Designing an antibody against an Acidobacteriota carrier domain

The binder covers a mostly helical surface of a carrier domain-containing protein from an Acidobacteriota bacterium. This surface has a hydrophobic patch set among many acidic residues.

Target sequence: MSSIEMVEDIKRLIIELKPEVAGKVNDEARLQSEIGLTSVEIIDLVIAAEDEFEIEIPDDDTGELMDATVLDLALRVKSLISV

The binder is an antibody Fv with a heavy chain (HC) and a light chain (LC).

Starting design: VH: QVQLVQSGAEVKKPGSSVKVSCKASGGSLRKEFISWVRQAPGQGLEWMGWIVRTFKKENYAQKFQGRVIITADESSNTAYMELNSLKSEDTAVYYCAKMYKGYYVRGSPDRYNFFDIWGQGTMVTVSS VL: DIVLTQTPLSLPVSLGDQASISCRSSQSLLGSNGNTLLHWYLQKPGQSPKLLIYKVSNRESGVPDRFSGSGSGTDFTLKISRVEAEDLGVYFCSQANQDPIVTFGAGTKLELK

The predicted pose of the binder on its target:
């Protein structure tokens, strides 16, 4: 799966979880400060990504994801998928 | 099936602290929202706060802010609630409960947010 | 925080009666995402609370069809069409629309006359 495909998948997850932010979702947008997801919504997003892609994000990394960009999250998820 | 088993009843003196444990079996607490809810004798249910271990994120009801500490430990699959500066009105049964938020399924963004699994409760008695 | 007001606080019944319990919210529970996270729990004597009805009207697995939930906005109702002995206990409504905050009604004790 390419980085481009993963970014599009993450955007789809965000929009499915919170449709009203669709117009704010782009590769470089920060999840909390720019898209406006709450901490709980970002936790829900990360858990949804773990379920969808069958991965487990290391505990040391989860705090950094709270205001990561869409691209940052996508690259992290992609890095955890087995090759 | 996930089960939550709590530590035993405690008798405490005013001004002391209590720490109640909530051990999960049949499933991991890693990404679960674990709440603590208390019930004074003959009274209703009072939500105290929650934790999600993998995000090291907790939130407390305003009433308990500054007195309650909720923690979780992955290696033991156990959540904890510590209540400090105990008073007689803190005499209650303390429950841990797991929130079911829903499992993500593509195209089905339903949310639930109900407590599906409860521990058996821990009686904490505060008396002089 | 959203306040839930339950009425009545005590509901004496005979077995076989219909029972009706009201839960009123201080704010509308119609979330921006369309979810109404109003739930009902039953606590039988000496037991932990158990989920009965979720999202206003959906029965949890194993809950008899004599239980029904209804309502919208600020006004919600739990009905039991024919009360049985196993239905006795305290009924709590709860809301989770202010995620992560959860609040409960004060409870309605369903008891024999």
């Amino acid at each position: 799966m390419s980085s481009i495909e993963m970014v599009e998948d993450i955007k789809r997850l965000i929009i499915e979880l919170k449709p009203e932010v669709a117009g704010k979702v782009n590769d470089e947008a920060r999840l909390q400060s720019e898209i406006g997801l709450t901490s709980v919504e970002i936790i829900d997003l990360v858990i949804a990504a773990e379920d969808e892609f069958e991965i487990e994000i290391p505990d040391d990394d989860t705090g950094e994801l709270m205001d990561a960009t869409v691209l940052d999250l996508a690259l992290r998820v992609k890095s955890l998928i087995s090759v | 099936q996930v089960q939550l088993v709590q530590s035993g009843a405690e008798v405490k003196k005013p001004g002391s602290s209590v720490k109640v444990s909530c051990k999960a079996s049949g499933g991991s607490l890693r990404k679960e929202f674990i709440s603590w809810v208390r019930q004074a004798p003959g009274q209703g249910l009072e939500w105290m706060g929650w934790i999600v271990r993998t995000f090291k994120k907790e939130n407390y009801a305003q009433k308990f802010q500054g007195r309650v500490i909720i923690t979780a430990d992955e290696s033991s699959n156990t959540a904890y609630m510590e209540l400090n500066s105990l008073k007689s009105e803190d005499t209650a049964v303390y429950y841990c409960a797991k929130m079911y938020k829903g499992y993500y399924v593509r195209g089905s963004p339903d949310r639930y947010n109900f407590f599906d699994i409860w521990g058996q409760g821990t009686m904490v008695t505060v008396s002089s | 925080d959203i306040v839930l007001t339950q009425t009545p606080l005590s509901l004496p019944v005979s077995l076989g009666d219909q029972a009706s319990i009201s839960c009123r919210s201080s704010q509308s529970l119609l979330g921006s995402n369309g979810n109404t996270l109003l739930h009902w729990y039953l606590q039988k004597p000496g037991q932990s609370p158990k989920l009965l009805i979720y999202k206003v009207s959906n029965r949890e697995s194993g809950v008899p069809d004599r239980f029904s939930g209804s309502g919208s906005g600020t006004d919600f109702t739990l009905k039991i069409s024919r009360v049985e002995a196993e239905d006795l206990g305290v009924y709590f409504c709860s809301q989770a629309n202010q995620d992560p905050i959860v609040t409960f009604g004060a409870g309605t004790k369903l008891e024999l006359k």

All structures and changes in binding here are computational predictions, not measurements. Numbering is sequential along each chain, and residues without HC or LC belong to the target. Each variant is compared with the parent, the best design so far.

1. Q: What does HC R53K + LC S32D do? A: It is expected to hurt. HC position 53 has no steady contact with either side chain. LC Ser32 only grazes Glu20, and aspartate puts a negative charge beside that acid, so repulsion is a plausible cause.

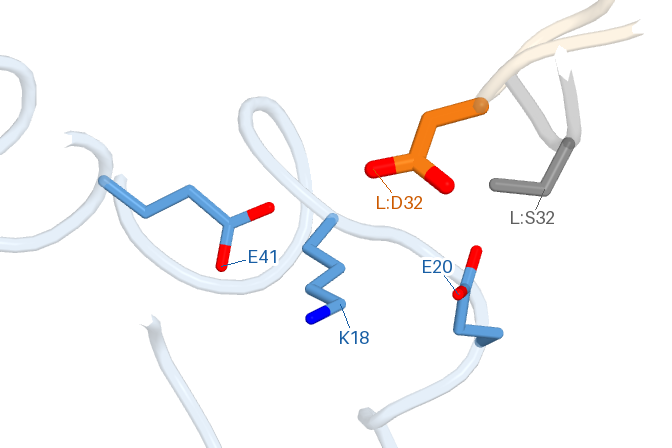
LC S32D near Lys18, Glu20 and Glu41, with the old side chain gray, the new one orange and target residues blue. In every panel, a dashed line is a polar contact in that particular model; the description keeps to bonds found in a majority of the models.

2. Q: How does HC F33K+K57M+P109Y fare? A: The variant is expected to hurt badly. In the parent, HC Phe33 rests on Val40 and Ile43, HC Lys57 lies against Ser39 and Ile43, and HC Pro109 brushes Glu16. The new complex cannot be modelled reliably, but a charge at HC position 33 may suit the hydrophobic patch poorly.

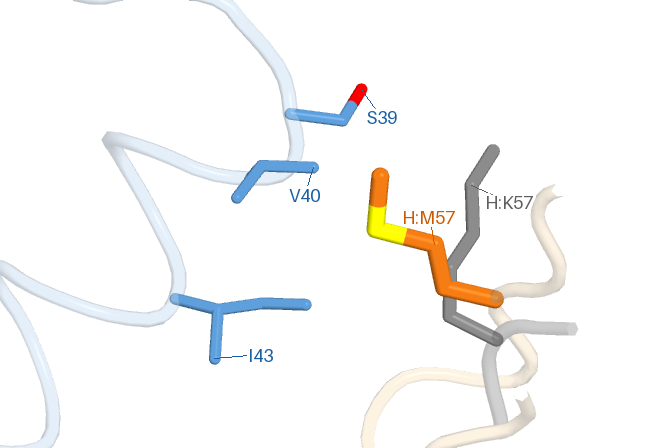
HC K57M beside Ser39, Val40 and Ile43.

3. Q: What follows from HC K101L+Y103H? A: This pair is expected to hurt greatly. HC Lys101 forms a salt bridge with Asp44, and HC Tyr103 lies against Asp51. The new contacts are uncertain, though leucine cannot keep the bridge, which may contribute.

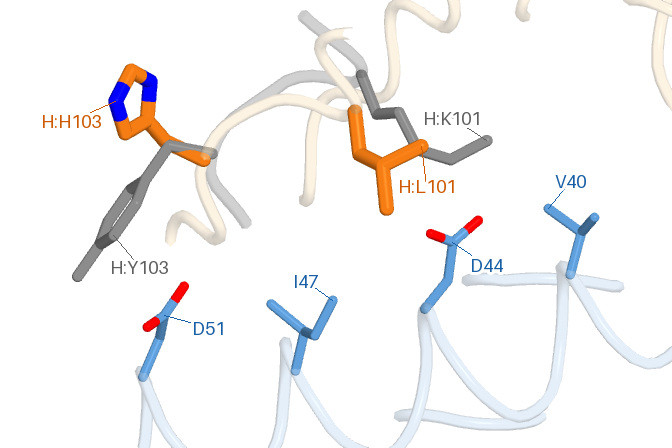
HC K101L+Y103H with Val40, Asp44, Ile47 and Asp51.

4. Q: What about HC Y104F+R111W + LC S32T? A: Together they are expected to hurt severely. No dependable binding geometry emerges. The replacements remove the HC Tyr104 hydroxyl that bonds to Glu16 and the HC Arg111 charge that pairs with Asp44, while LC Ser32 has little contact to lose. The blame cannot be divided.

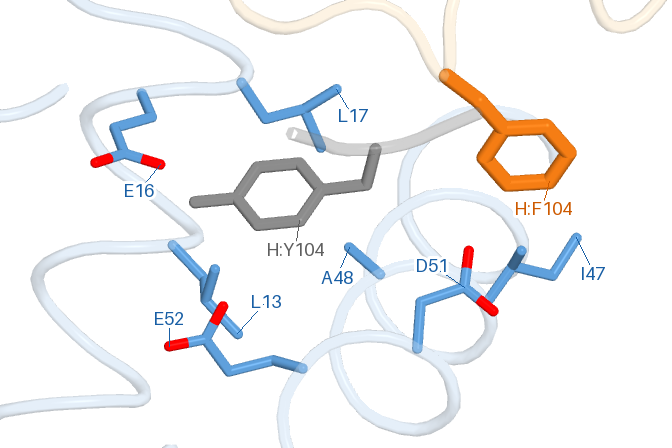
HC Y104F among Leu13, Glu16, Ala48 and Glu52.

5. Q: How does HC P109N + LC S32W compare? A: Little change is expected, and the parent stays. HC Asn109, like the proline, only skims the target. LC Trp32 trades a faint touch on Glu20 for packing against Leu17, Lys18 and Pro19, without evident benefit.

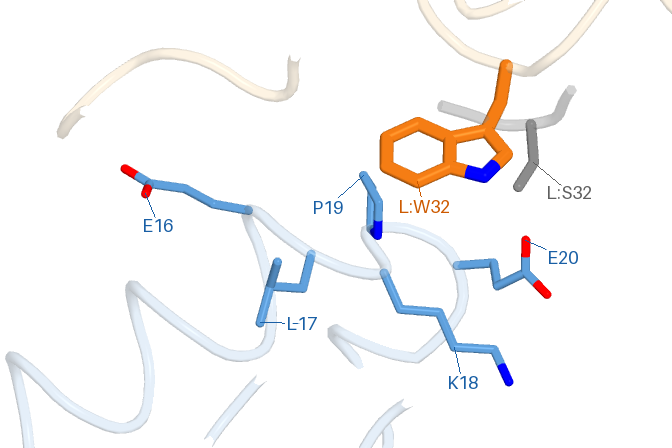
LC S32W near Leu17, Lys18 and Pro19, with the old binder laid onto the new pose.

6. Q: What is the effect of HC Y103V+R106Y? A: It is expected to be about neutral and is not kept. HC Val103 still meets Asp51. HC Tyr106 gives up a salt bridge with Glu52 but replaces a like-charge encounter with Arg12 by a hydrogen bond, so the effects may cancel.

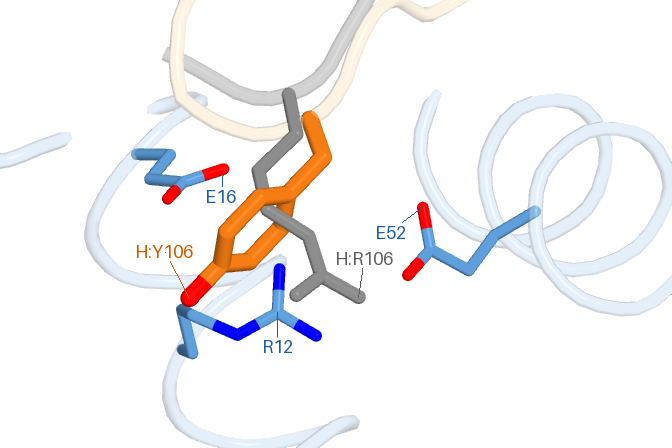
HC R106Y with Arg12, Glu16 and Glu52.

7. Q: What does LC D99I do? A: Predicted binding stays about level, so the parent remains. Isoleucine removes a negative charge near Asp44 and settles against Val40. Both look favorable, and the contacts do not explain the lack of gain.

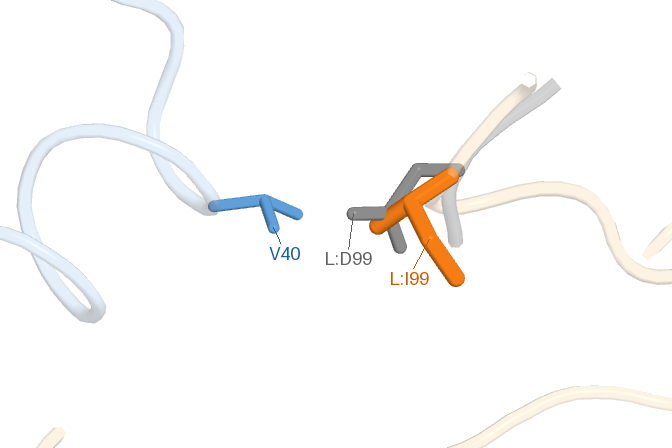
LC D99I beside Val40.

8. Q: How does HC F55V+R111V fare? A: It is expected to hurt a great deal. In the parent, HC Phe55 covers Ile43, Val46, Ile47 and Thr62, while HC Arg111 pairs with Asp44. The variant cannot be placed with confidence, and valine probably lacks the reach for the first role and the polarity for the second.

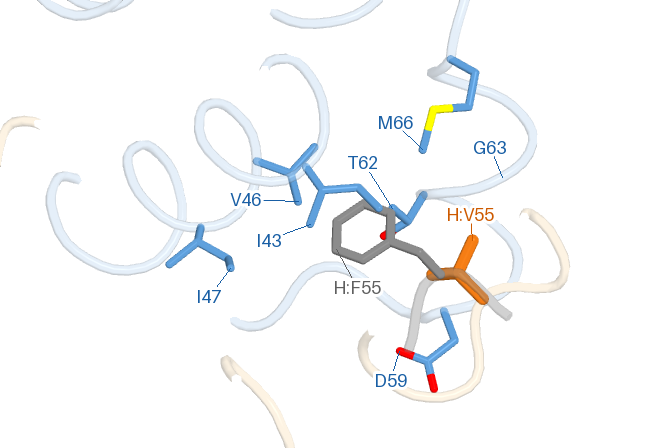
HC F55V facing Ile43, Val46, Ile47 and Thr62.

9. Q: What follows from HC T54L+K101R? A: The pair is expected to help greatly, and this variant becomes the parent. HC Leu54 loses threonine's hydrogen bond to Asp59, but keeps its backbone bond to Thr62 and now packs against that residue. HC Arg101 retains the Asp44 salt bridge and adds packing there. Closer fit at either site may outweigh losses elsewhere: HC Arg30 with Glu56, and HC Tyr104 with Leu13 and Glu16.

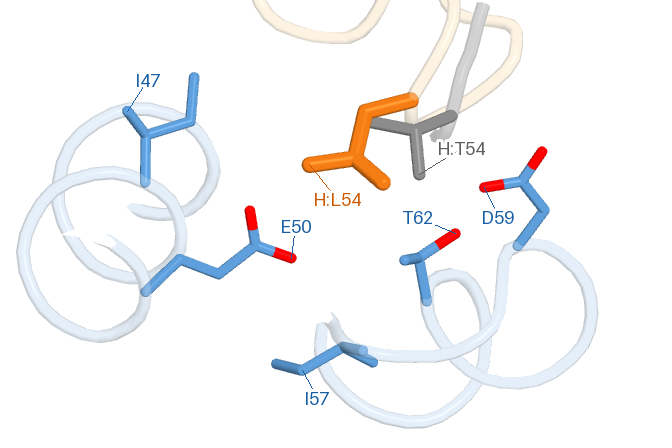
HC T54L near Ile47, Glu50, Asp59 and Thr62.

10. Q: What about HC K31S+F33A + LC S32L? A: These are expected to hurt sharply. HC Ser31 loses lysine's salt bridges with Glu50 and Asp51, and HC Ala33 no longer reaches Val40 or Ile43. LC Leu32 exchanges a hydrogen bond to Glu20 for contact with Lys18. The binder shifts, perhaps because several anchors go at once.

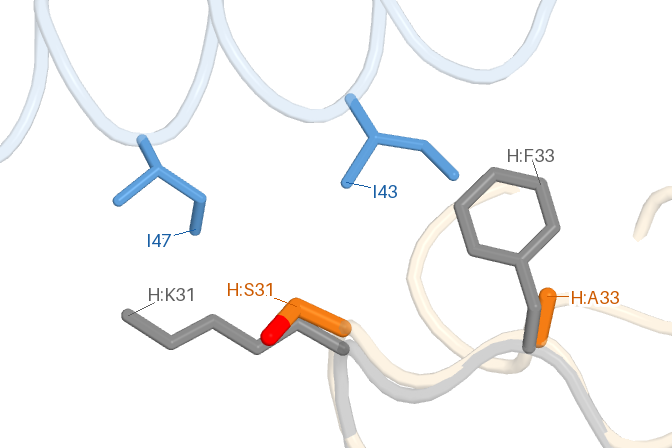
HC K31S+F33A near Ile43 and Ile47, with the old binder laid onto the new pose.

11. Q: How does HC F55I+R101Y compare? A: This variant is expected to hurt heavily. It removes the HC Phe55 ring from Ile43, Val46, Thr62 and Met66, and the HC Arg101 charge from Asp44. Either loss could matter, and there is no trustworthy model of the new interface.

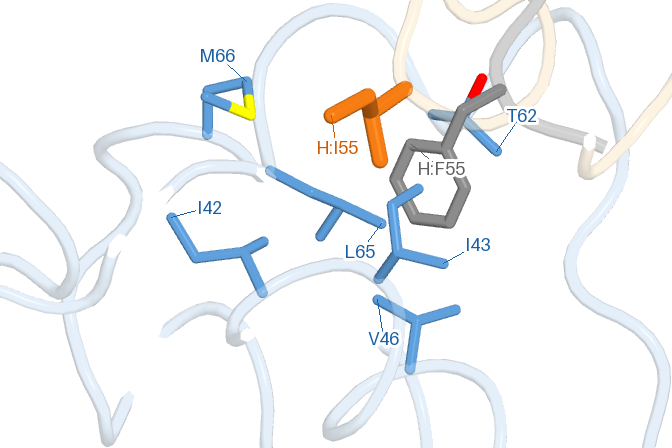
HC F55I among Ile43, Val46, Thr62 and Met66.

12. Q: What is the effect of HC L54M? A: It is expected to help and is carried forward. Methionine keeps leucine's packing and backbone bond with Thr62 and extends to Ile47 and Glu50. Its longer, flexible chain probably fills this space better. Nearby, HC Arg30 regains its Glu56 salt bridge, while HC Arg53 loses one with Asp59.

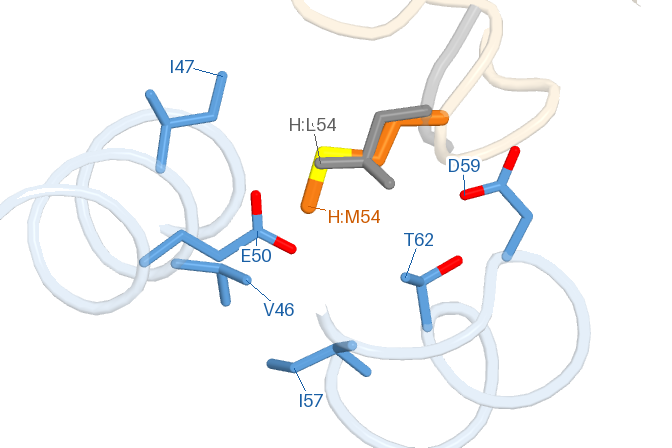
HC L54M with Val46, Ile47, Glu50 and Thr62.

13. Q: What does HC V52I+K57M + LC E60A do? A: The set is expected to help, and all three replacements enter the parent. HC Ile52 stays on Ile43, HC position 57 moves from Ile43 to Met66, and HC Met54 gains Val46. LC position 60 has no steady contact before or after. Fuller hydrophobic coverage is a likely reason, though no replacement is isolated.

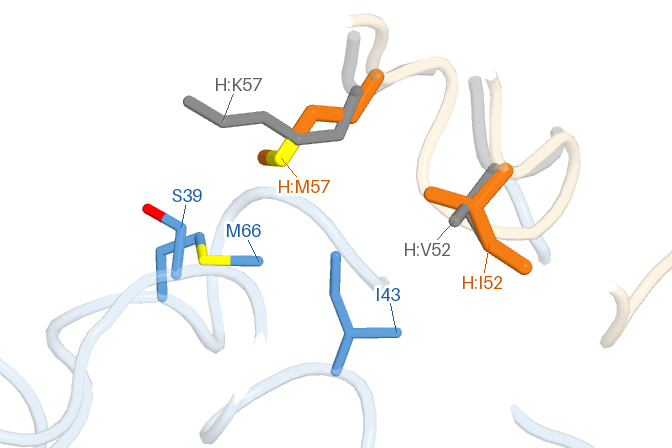
HC V52I+K57M near Ser39, Ile43 and Met66.

14. Q: How does HC Y103R+Y104R+R111Y fare? A: It is expected neither to help nor to hurt, and the parent stays. HC position 103 still only brushes Asp51, and HC position 104 moves from Glu16 and Ala48 to Leu17. HC Tyr111 hydrogen-bonds to Asp44, which may substitute for the old salt bridge.

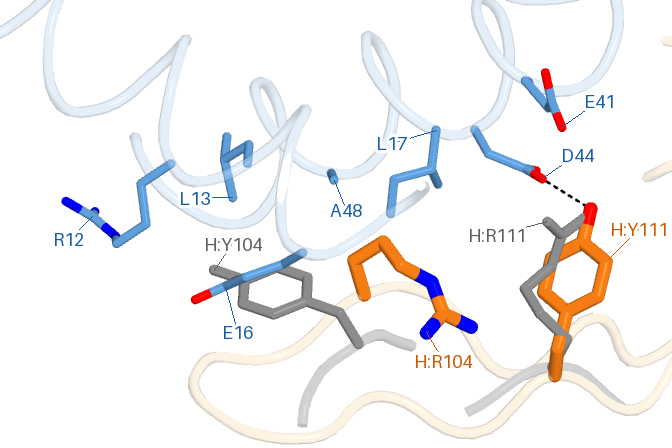
HC Y104R+R111Y with Glu16, Leu17, Asp44 and Ala48.

15. Q: What follows from HC F55I alone? A: It is expected to hurt badly. Isoleucine still touches Ile43, Thr62 and Met66 but misses Val46. HC Met54 also loses Glu50, and HC Lys56 loses its salt bridge with Asp60. Hydrophobicity alone seems insufficient here, so the ring's size and shape probably matter.

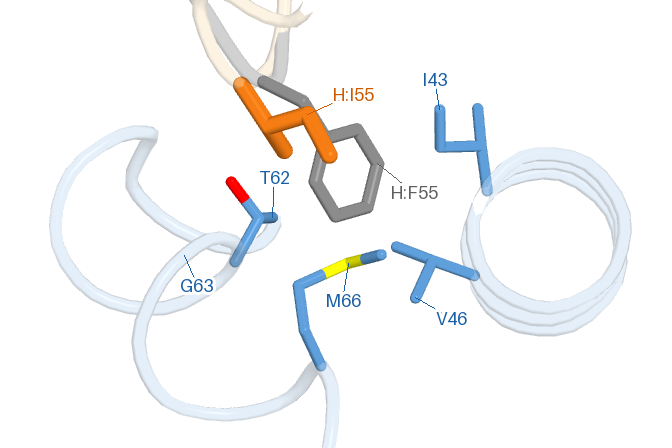
HC F55I facing Ile43, Val46, Thr62, Gly63 and Met66.

16. Q: What about HC R53K+F55N + LC D99E? A: The combination is expected to hurt greatly. HC Asn55 loses the ring's contacts with Val46 and Met66, HC Met54 packs less widely, and LC positions 99 and 100 loosen from Val40. A new salt bridge from HC Lys53 to Asp59 apparently cannot compensate.

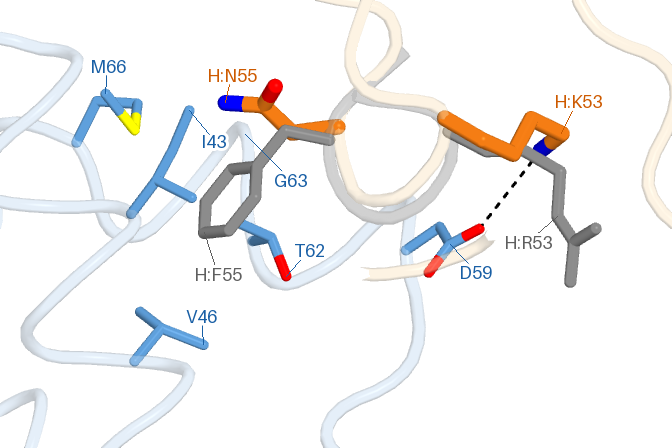
HC R53K+F55N near Ile43, Val46, Asp59 and Met66.

17. Q: How does HC R30N+R53K+F55Q compare? A: It is expected to hurt severely. HC Arg30 bridges Glu50, Glu56 and Asp59, whereas asparagine only hydrogen-bonds to Asp59. HC Gln55 bonds to the Thr62 backbone but loses Val46, HC position 53 remains marginal, and HC Lys31 loses its Asp51 bridge. Lost charge pairing and lost packing may both contribute.

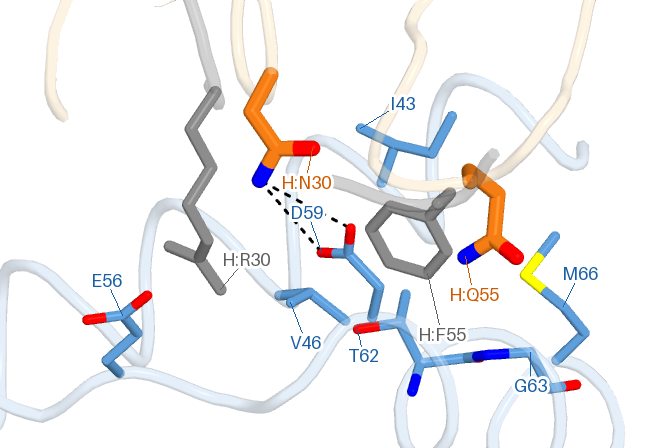
HC R30N+F55Q with Val46, Glu56, Asp59 and Thr62.

The best design overall is variant 13, which carries HC V52I+T54M+K57M+K101R + LC E60A and is predicted to bind far better than the start.

Final design: VH: QVQLVQSGAEVKKPGSSVKVSCKASGGSLRKEFISWVRQAPGQGLEWMGWIIRMFKMENYAQKFQGRVIITADESSNTAYMELNSLKSEDTAVYYCAKMYRGYYVRGSPDRYNFFDIWGQGTMVTVSS VL: DIVLTQTPLSLPVSLGDQASISCRSSQSLLGSNGNTLLHWYLQKPGQSPKLLIYKVSNRASGVPDRFSGSGSGTDFTLKISRVEAEDLGVYFCSQANQDPIVTFGAGTKLELK

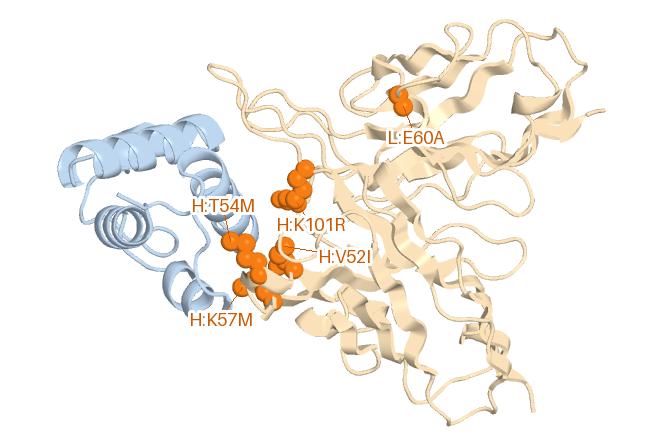
The whole final complex, with the target pale blue, the binder pale orange and side chains that differ from the start as orange spheres.

The predictions favor a binder that covers the hydrophobic patch with its second HC loop. The clearest preference is phenylalanine at HC position 55, over Ile43, Val46, Thr62 and Met66. Methionine outperforms leucine at HC position 54, while HC Ile52 and HC Met57 are supported as part of a group. HC Phe33 and HC Trp50 extend the cover across Ile43 and Val40.

Around the patch, the predictions favor positive side chains facing the acids: HC Arg30 toward Glu50, Glu56 and Asp59, HC Lys31 toward Glu50 and Asp51, and HC Arg101 toward Asp44. HC position 111 appears to accept either a charge or a hydrogen-bond donor for Asp44. This evidence comes from combined replacements and is less certain.

The predictions argue against smaller or polar residues at HC position 55, against removing those positive charges or the HC Phe33 ring, and probably against an acid beside Glu20. The extra contact tried near Leu17, Lys18 and Pro19 brings no predicted gain.